Target, the flagellar protein FliT from Porticoccaceae (possibly one domain of it): MNREQIESRERRLEQVIALSQEMLDSADRGQWDEFVSLEQRRRPDMLACFDLPVSATEAPRVRAHIEQLMALNERLTTVLQTAREESARQFRNLQKGRSAVHAYASAG

Starting binder, a nanobody numbered sequentially along the chain shown: QVQLVESGGGLVQAGGSLRLSCAASGSTSDIYGMGWYRQAPGKQRELVAVITRGGSTIYADSVEGRSTISSDNAKNTVYLQLSSLKPEDTAVYYCNAQDAGPLEKSGRASYWGQGTQVTVSS

Every structure and every effect on binding described here was predicted by computer; none was measured.

## E104Y

What happens when Glu104, an acidic residue in the binder's CDR3, becomes a large aromatic one?

Prediction: the mutation is tolerated, with binding essentially unchanged, so the starting design remains the best design so far. Glu104 sits near the target's Glu39, negative beside negative. Tyr104 instead rests against the target's Val36, and its backbone hydrogen-bonds to Glu39. Relief from the repulsion might be expected to help, but the contacts don't explain why no gain appears.

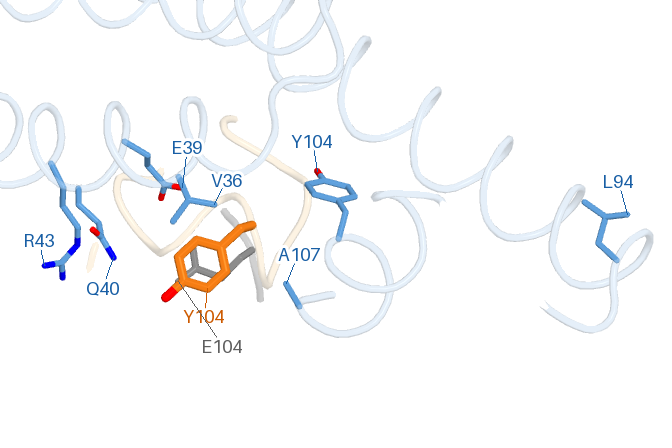
E104Y near the target's Val36 and Glu39, with the old side chain in gray, the new one in orange and the target's residues in blue. Only one of the repeated predictions is pictured each time, with dashes for its possible hydrogen bonds; the description keeps to bonds found in a majority of the models.

## Y32L with G101D

Can CDR1 give up an aromatic ring, Y32L, while CDR3 gains a negative charge, G101D?

Prediction: the pair leaves predicted binding unchanged, and neither mutation is carried forward. Tyr32 touches the target's Met46, Phe50 and Leu69 and hydrogen-bonds to Asn73; Leu32 keeps only greasy contacts, with Met46, Leu47 and Phe50. Asp101 forms a salt bridge with the target's Arg43 but also sits near Glu39. Perhaps the new charge pairing offsets the lost hydrogen bond, though the two effects can't be separated.

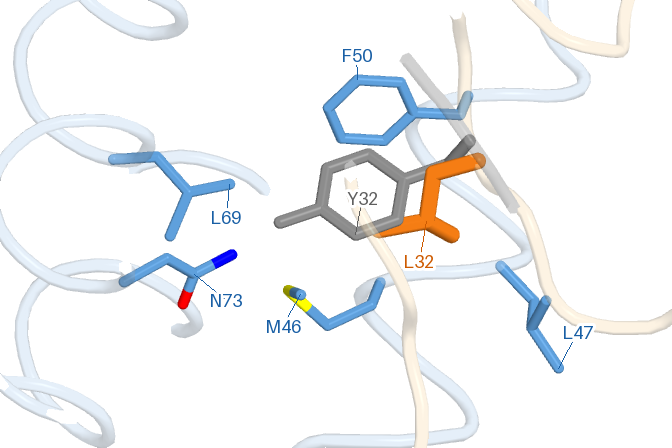
Y32L beside the target's Met46, Phe50, Leu69 and Asn73.

## I58M

In CDR2, does it matter whether a greasy side chain is branched, like isoleucine, or long and flexible, like methionine?

Prediction: hardly at all; I58M is tolerated, and the best design so far stays as it was. Ile58 lies against the target's Val62-side helix at Arg63, Ile66 and Glu67. Met58 keeps Arg63 and Ile66 and exchanges Glu67 for Val62. One hydrophobic side chain probably does the other's work here.

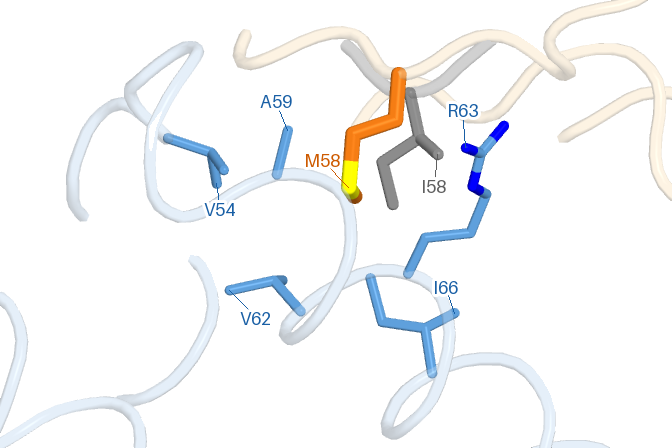
I58M near the target's Val62, Arg63 and Ile66, with the old binder laid onto the new pose.

## S56T with L103K

Suppose CDR2 takes a slightly larger polar residue, S56T, while CDR3 trades grease for positive charge, L103K. Does the interface hold?

Prediction: the pair is expected to be neither a stronger nor a weaker binder, and the best design so far is kept. The binder is modelled in a different pose, however. Ser56 no longer rests on the target's Val54, and Leu103 leaves Phe35, Glu39 and Leu80; Lys103 comes only loosely near Arg63. With the whole arrangement shifted, this result says little about either position.

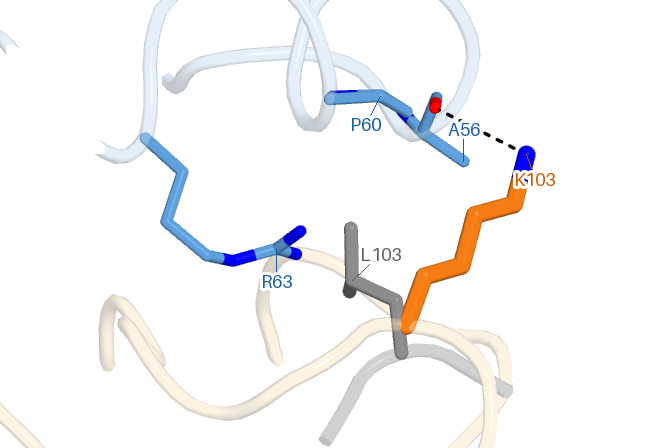
L103K near the target's Arg63, with the old binder laid onto the new pose.

## G101E with A109S

Now CDR3 receives a longer acid, G101E, and a small hydroxyl, A109S. Is the extra polarity welcome?

Prediction: the combination is damaging, and the best design so far is unchanged. Glu101 does make a salt bridge with the target's Arg43, but it also crowds the acidic Glu39. Ser109 simply keeps Ala109's contacts with Asn73 and Thr77. Elsewhere, the binder's Arg53 loses its salt bridge with the target's Asp51, which may contribute to the decline. Neither mutation can be blamed alone.

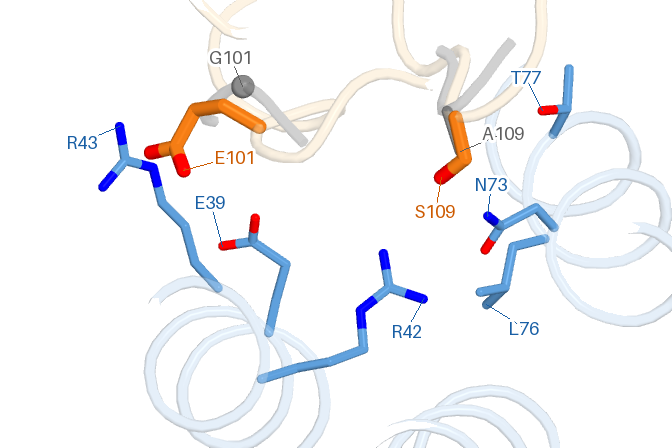
G101E and A109S near the target's Glu39, Arg43, Asn73 and Thr77.

## G54L with P102Q

Could a bulky greasy residue replace a glycine in CDR2, G54L, while a CDR3 proline turns polar, P102Q?

Prediction: predicted binding is reduced, and both mutations are dropped. Gly54 shares a backbone-to-backbone hydrogen bond with the target's Phe50. That bond disappears, and Leu54 lies against Asp51, a poor match for a hydrophobic side chain. Pro102 also gives up its contact with Arg43, and Gln102 finds little in return. The lost backbone bond is a plausible cause, but the pair was not split.

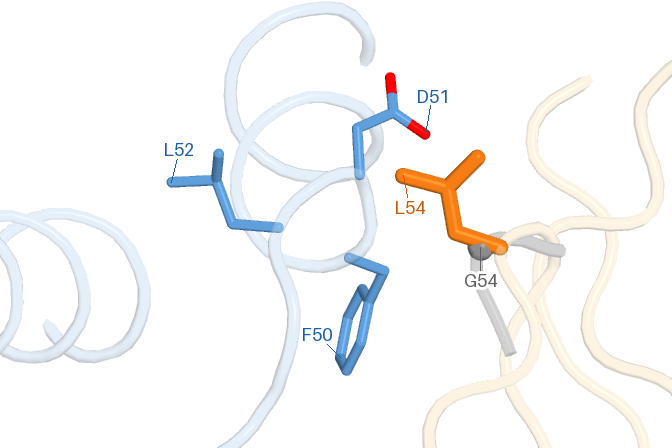
G54L near the target's Phe50, Asp51 and Leu52, with the old binder laid onto the new pose.

## D30I

What if an acidic residue in CDR1, Asp30, becomes hydrophobic?

Prediction: D30I is tolerated without gain, and the best design so far stands. Asp30 has only slight contact with the target's Leu47, whereas Ile30 settles firmly against it. Grease meeting grease is sensible chemistry, yet this single added contact is probably too small to shift the prediction.

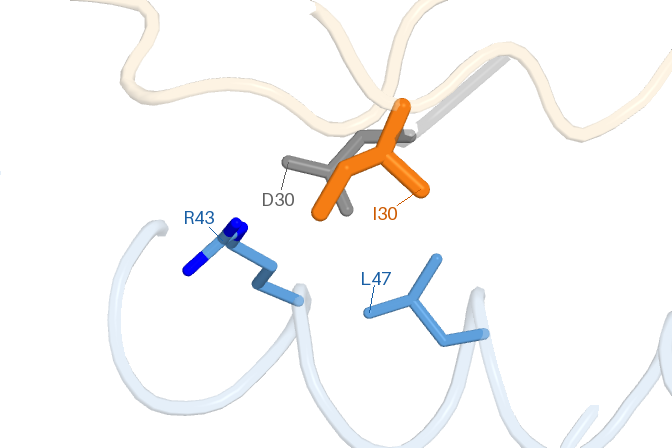
D30I beside the target's Arg43 and Leu47.

## G107L

Would filling an empty spot in CDR3 with leucine, G107L, strengthen the grip?

Prediction: binding is predicted to stay level, so the glycine remains. Gly107 only grazes the target's Thr77, Leu80 and Arg84. Leu107 covers Leu80 and Arg84, and its backbone hydrogen-bonds to Gln81. More contact does not bring a better prediction, and the contacts don't show why.

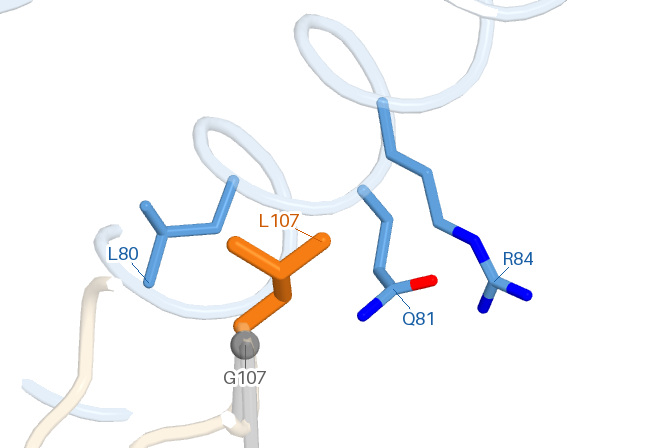
G107L near the target's Leu80, Gln81 and Arg84.

## S106N

Does a larger polar side chain at CDR3 position 106 change anything?

Prediction: S106N makes no appreciable difference, and the best design so far is retained. The backbone of Ser106 hydrogen-bonds to the target's Arg84, while Asn106 keeps no steady contact. Several hydrophobic contacts also shift elsewhere, some lost and some gained. The Arg84 bond therefore seems dispensable.

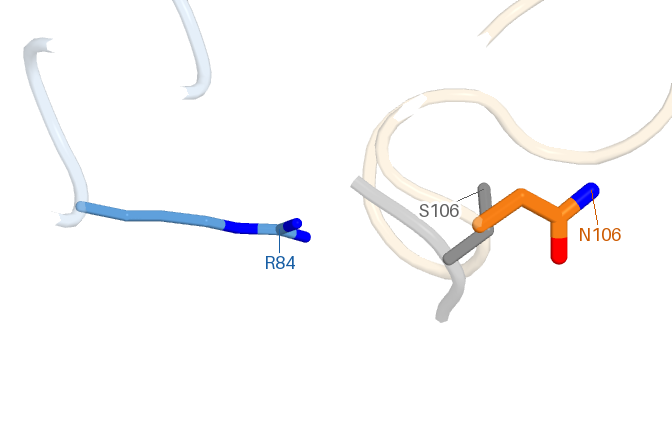
S106N near the target's Arg84.

## T52L

In the middle of CDR2, what does exchanging a small polar threonine for a greasy leucine do?

Prediction: T52L is advantageous, and it is carried forward into a new best design so far. Thr52 and Leu52 touch the same two target residues, Phe50 and Ile66. The difference is likely one of character: leucine is more hydrophobic and suits these greasy neighbors better.

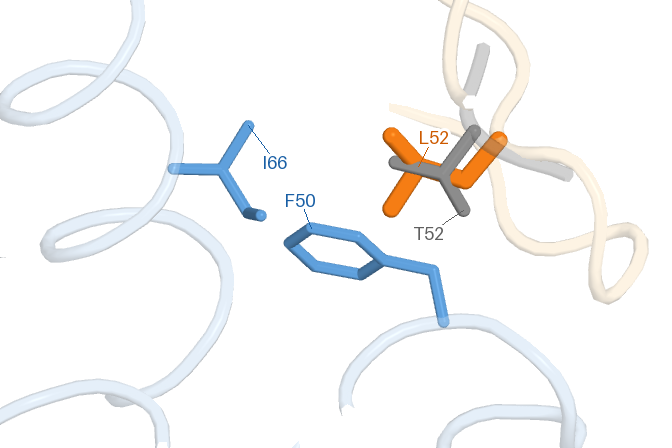
T52L against the target's Phe50 and Ile66.

## G33M

With Leu52 in place, can CDR1 use a long hydrophobic side chain where it has only glycine?

Prediction: G33M is predicted to boost binding, and it joins T52L in the best design so far. Gly33 has no steady contact with the target. Met33 reaches Ile66 and Met70, although the binder's Arg53 gives up its contact with Phe50. Adding grease beside two greasy residues plausibly accounts for the gain.

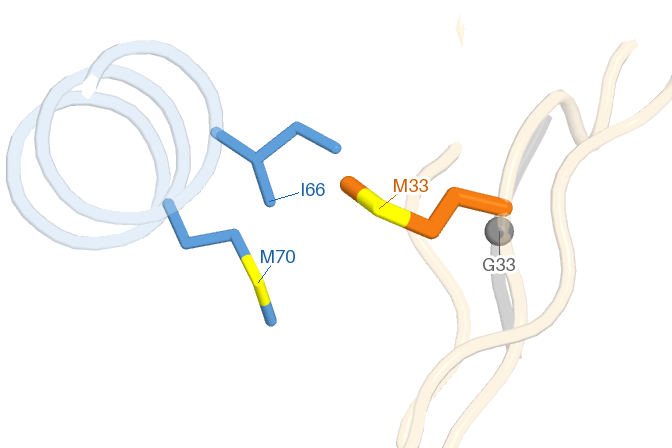
G33M reaching the target's Ile66 and Met70.

## Q98Y with G107M

Might two larger CDR3 side chains, Q98Y and G107M, add useful surface?

Prediction: together they diminish binding, and neither is kept. Gln98 touches the target's Met70 and hydrogen-bonds to Asn73; Tyr98 touches both but loses that hydrogen bond. Met107 gains Leu80 and Arg84 while keeping the backbone bond to Gln81. Losing the polar link to Asn73 may matter, but the double change leaves this unproven.

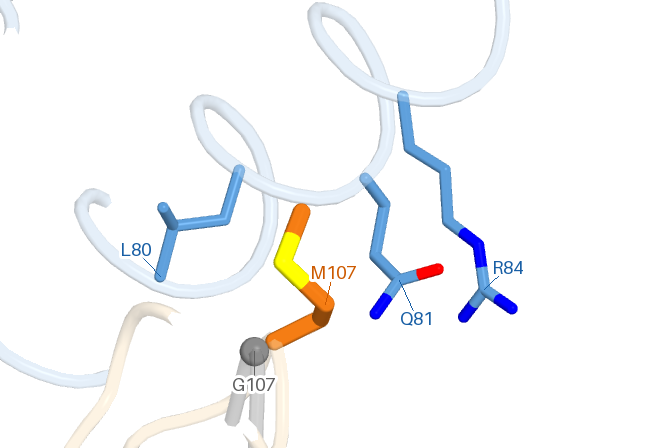
G107M near the target's Leu80, Gln81 and Arg84.

## S110P

Can rigid proline stand in for serine near the end of CDR3?

Prediction: no, S110P is expected to be a weaker binder, and Ser110 stays. Ser110 hydrogen-bonds to the target's Glu74, and its backbone does the same with Thr77. Pro110 merely lies against Asn73 and Glu74, with both bonds gone. Proline's side chain has no hydroxyl to replace the link to Glu74, a likely part of the loss.

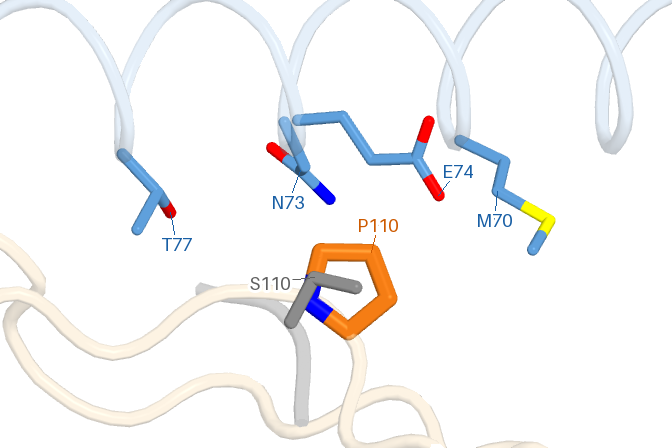
S110P near the target's Asn73, Glu74 and Thr77.

## S56M

If methionine can serve in CDR1, does it also serve in CDR2 at position 56?

Prediction: S56M is strongly damaging, a large drop, and the best design so far keeps Ser56. The serine side chain hydrogen-bonds to the backbone of the target's Val54. Met56 cannot replace that bond, though it spreads over Val54, Ala59 and Val62. The binder's Trp112 also loses its contacts with Glu74. Extra greasy contact apparently doesn't repay the polar losses.

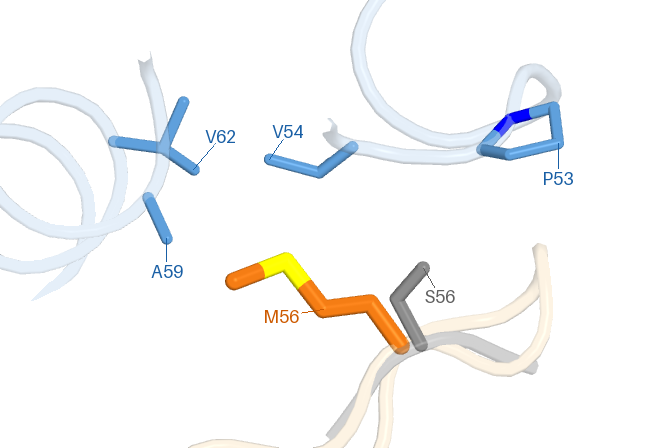
S56M near the target's Val54, Ala59 and Val62.

## G107H

What about an aromatic, polar histidine at position 107?

Prediction: G107H leaves predicted binding unchanged, so Gly107 stays. The glycine's backbone already hydrogen-bonds to the target's Gln81. His107 preserves that bond and adds contact with Leu80 and Arg84. As with leucine here, the added contact yields no predicted benefit; this position seems permissive rather than decisive.

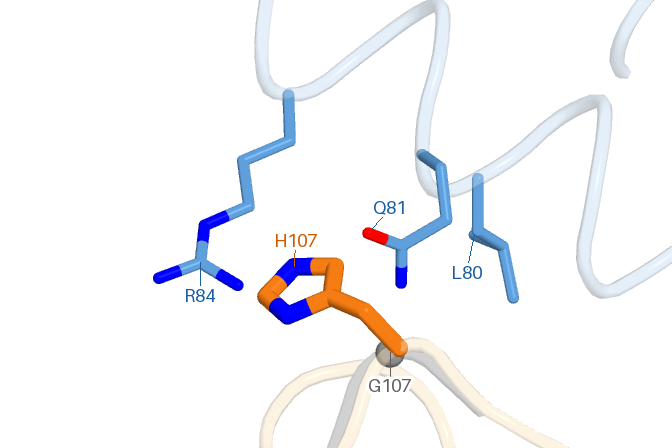
G107H near the target's Leu80, Gln81 and Arg84.

## G54S with E104L

Position 54 now gets a small hydroxyl, G54S, and position 104 trades its acid for grease, E104L. Do they help together?

Prediction: predicted binding is improved, and both mutations enter the best design so far. Ser54 retains the backbone bond to the target's Phe50 and adds a side-chain hydrogen bond to the backbone of Leu52. Glu104 sits near Glu39; Leu104 instead meets Trp32, Phe35 and Val36, a fitting hydrophobic setting. Either change, or both, could supply the gain.

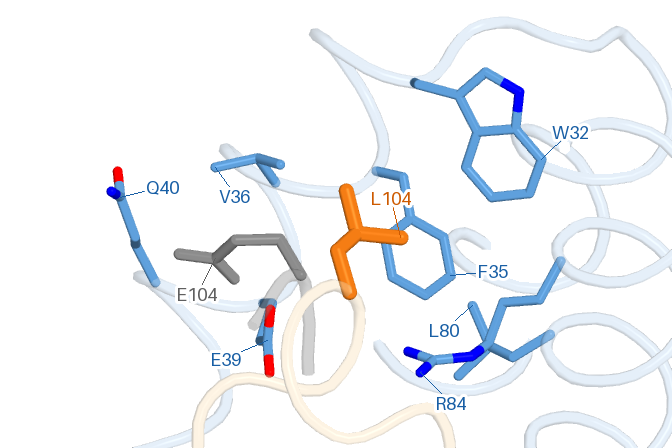
E104L beside the target's Trp32, Phe35, Val36 and Glu39.

## A100L

Does a larger hydrophobic residue at CDR3 position 100 improve on alanine?

Prediction: A100L is tolerated but brings no gain, and Ala100 remains. The alanine touches the target's Leu47, and its backbone hydrogen-bonds to Arg43. Leu100 covers Arg43, Met46 and Leu47 but loses that bond. The added packing and the lost bond may roughly cancel.

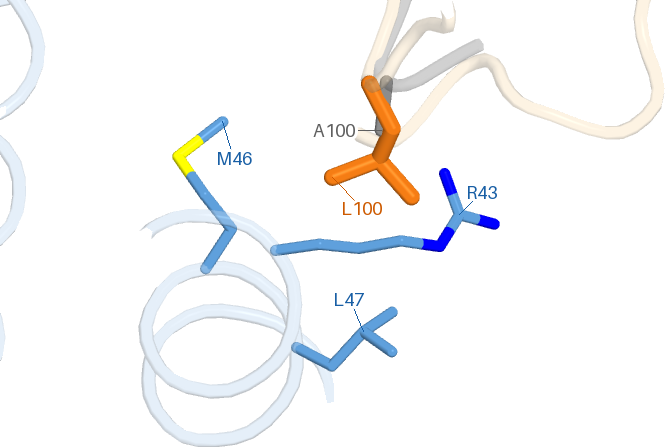
A100L near the target's Arg43, Met46 and Leu47.

The overall best design carries T52L, G33M, G54S and E104L, and is predicted to be a far stronger binder than the start: QVQLVESGGGLVQAGGSLRLSCAASGSTSDIYMMGWYRQAPGKQRELVAVILRSGSTIYADSVEGRSTISSDNAKNTVYLQLSSLKPEDTAVYYCNAQDAGPLLKSGRASYWGQGTQVTVSS

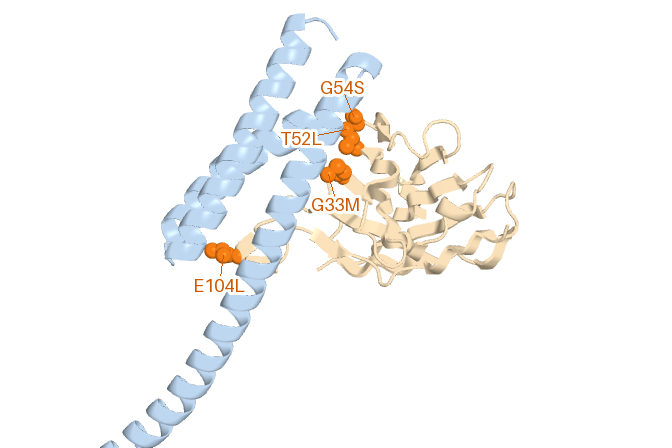
The whole final complex, target in pale blue and binder in pale orange, with the side chains that differ from the start as orange spheres.

## What this target wants from a binder

The predictions favor grease where the target is greasy. Position 52 wants leucine against Phe50, and position 33 wants methionine against Ile66 and Met70. Position 58 accepts either isoleucine or methionine. Leucine at 104 suits Trp32, Phe35 and Val36, though its benefit was seen only alongside G54S, and tyrosine there was neutral.

Around the target's Phe50 to Val54, they favor small, polar residues: serine at 56, where methionine is strongly damaging, and probably serine at 54, where leucine fared poorly in a pair. Ser110 is worth keeping for its hydrogen bonds to Glu74 and Thr77, and Gln98 probably for its link to Asn73.

Avoid proline at 110 and bulk at 56, and be wary of acids near Glu39: at position 101, one acidic pair was neutral and another damaging. Finally, don't count contacts alone. Larger side chains at 30, 100 and 107 touched more of the target without any predicted gain.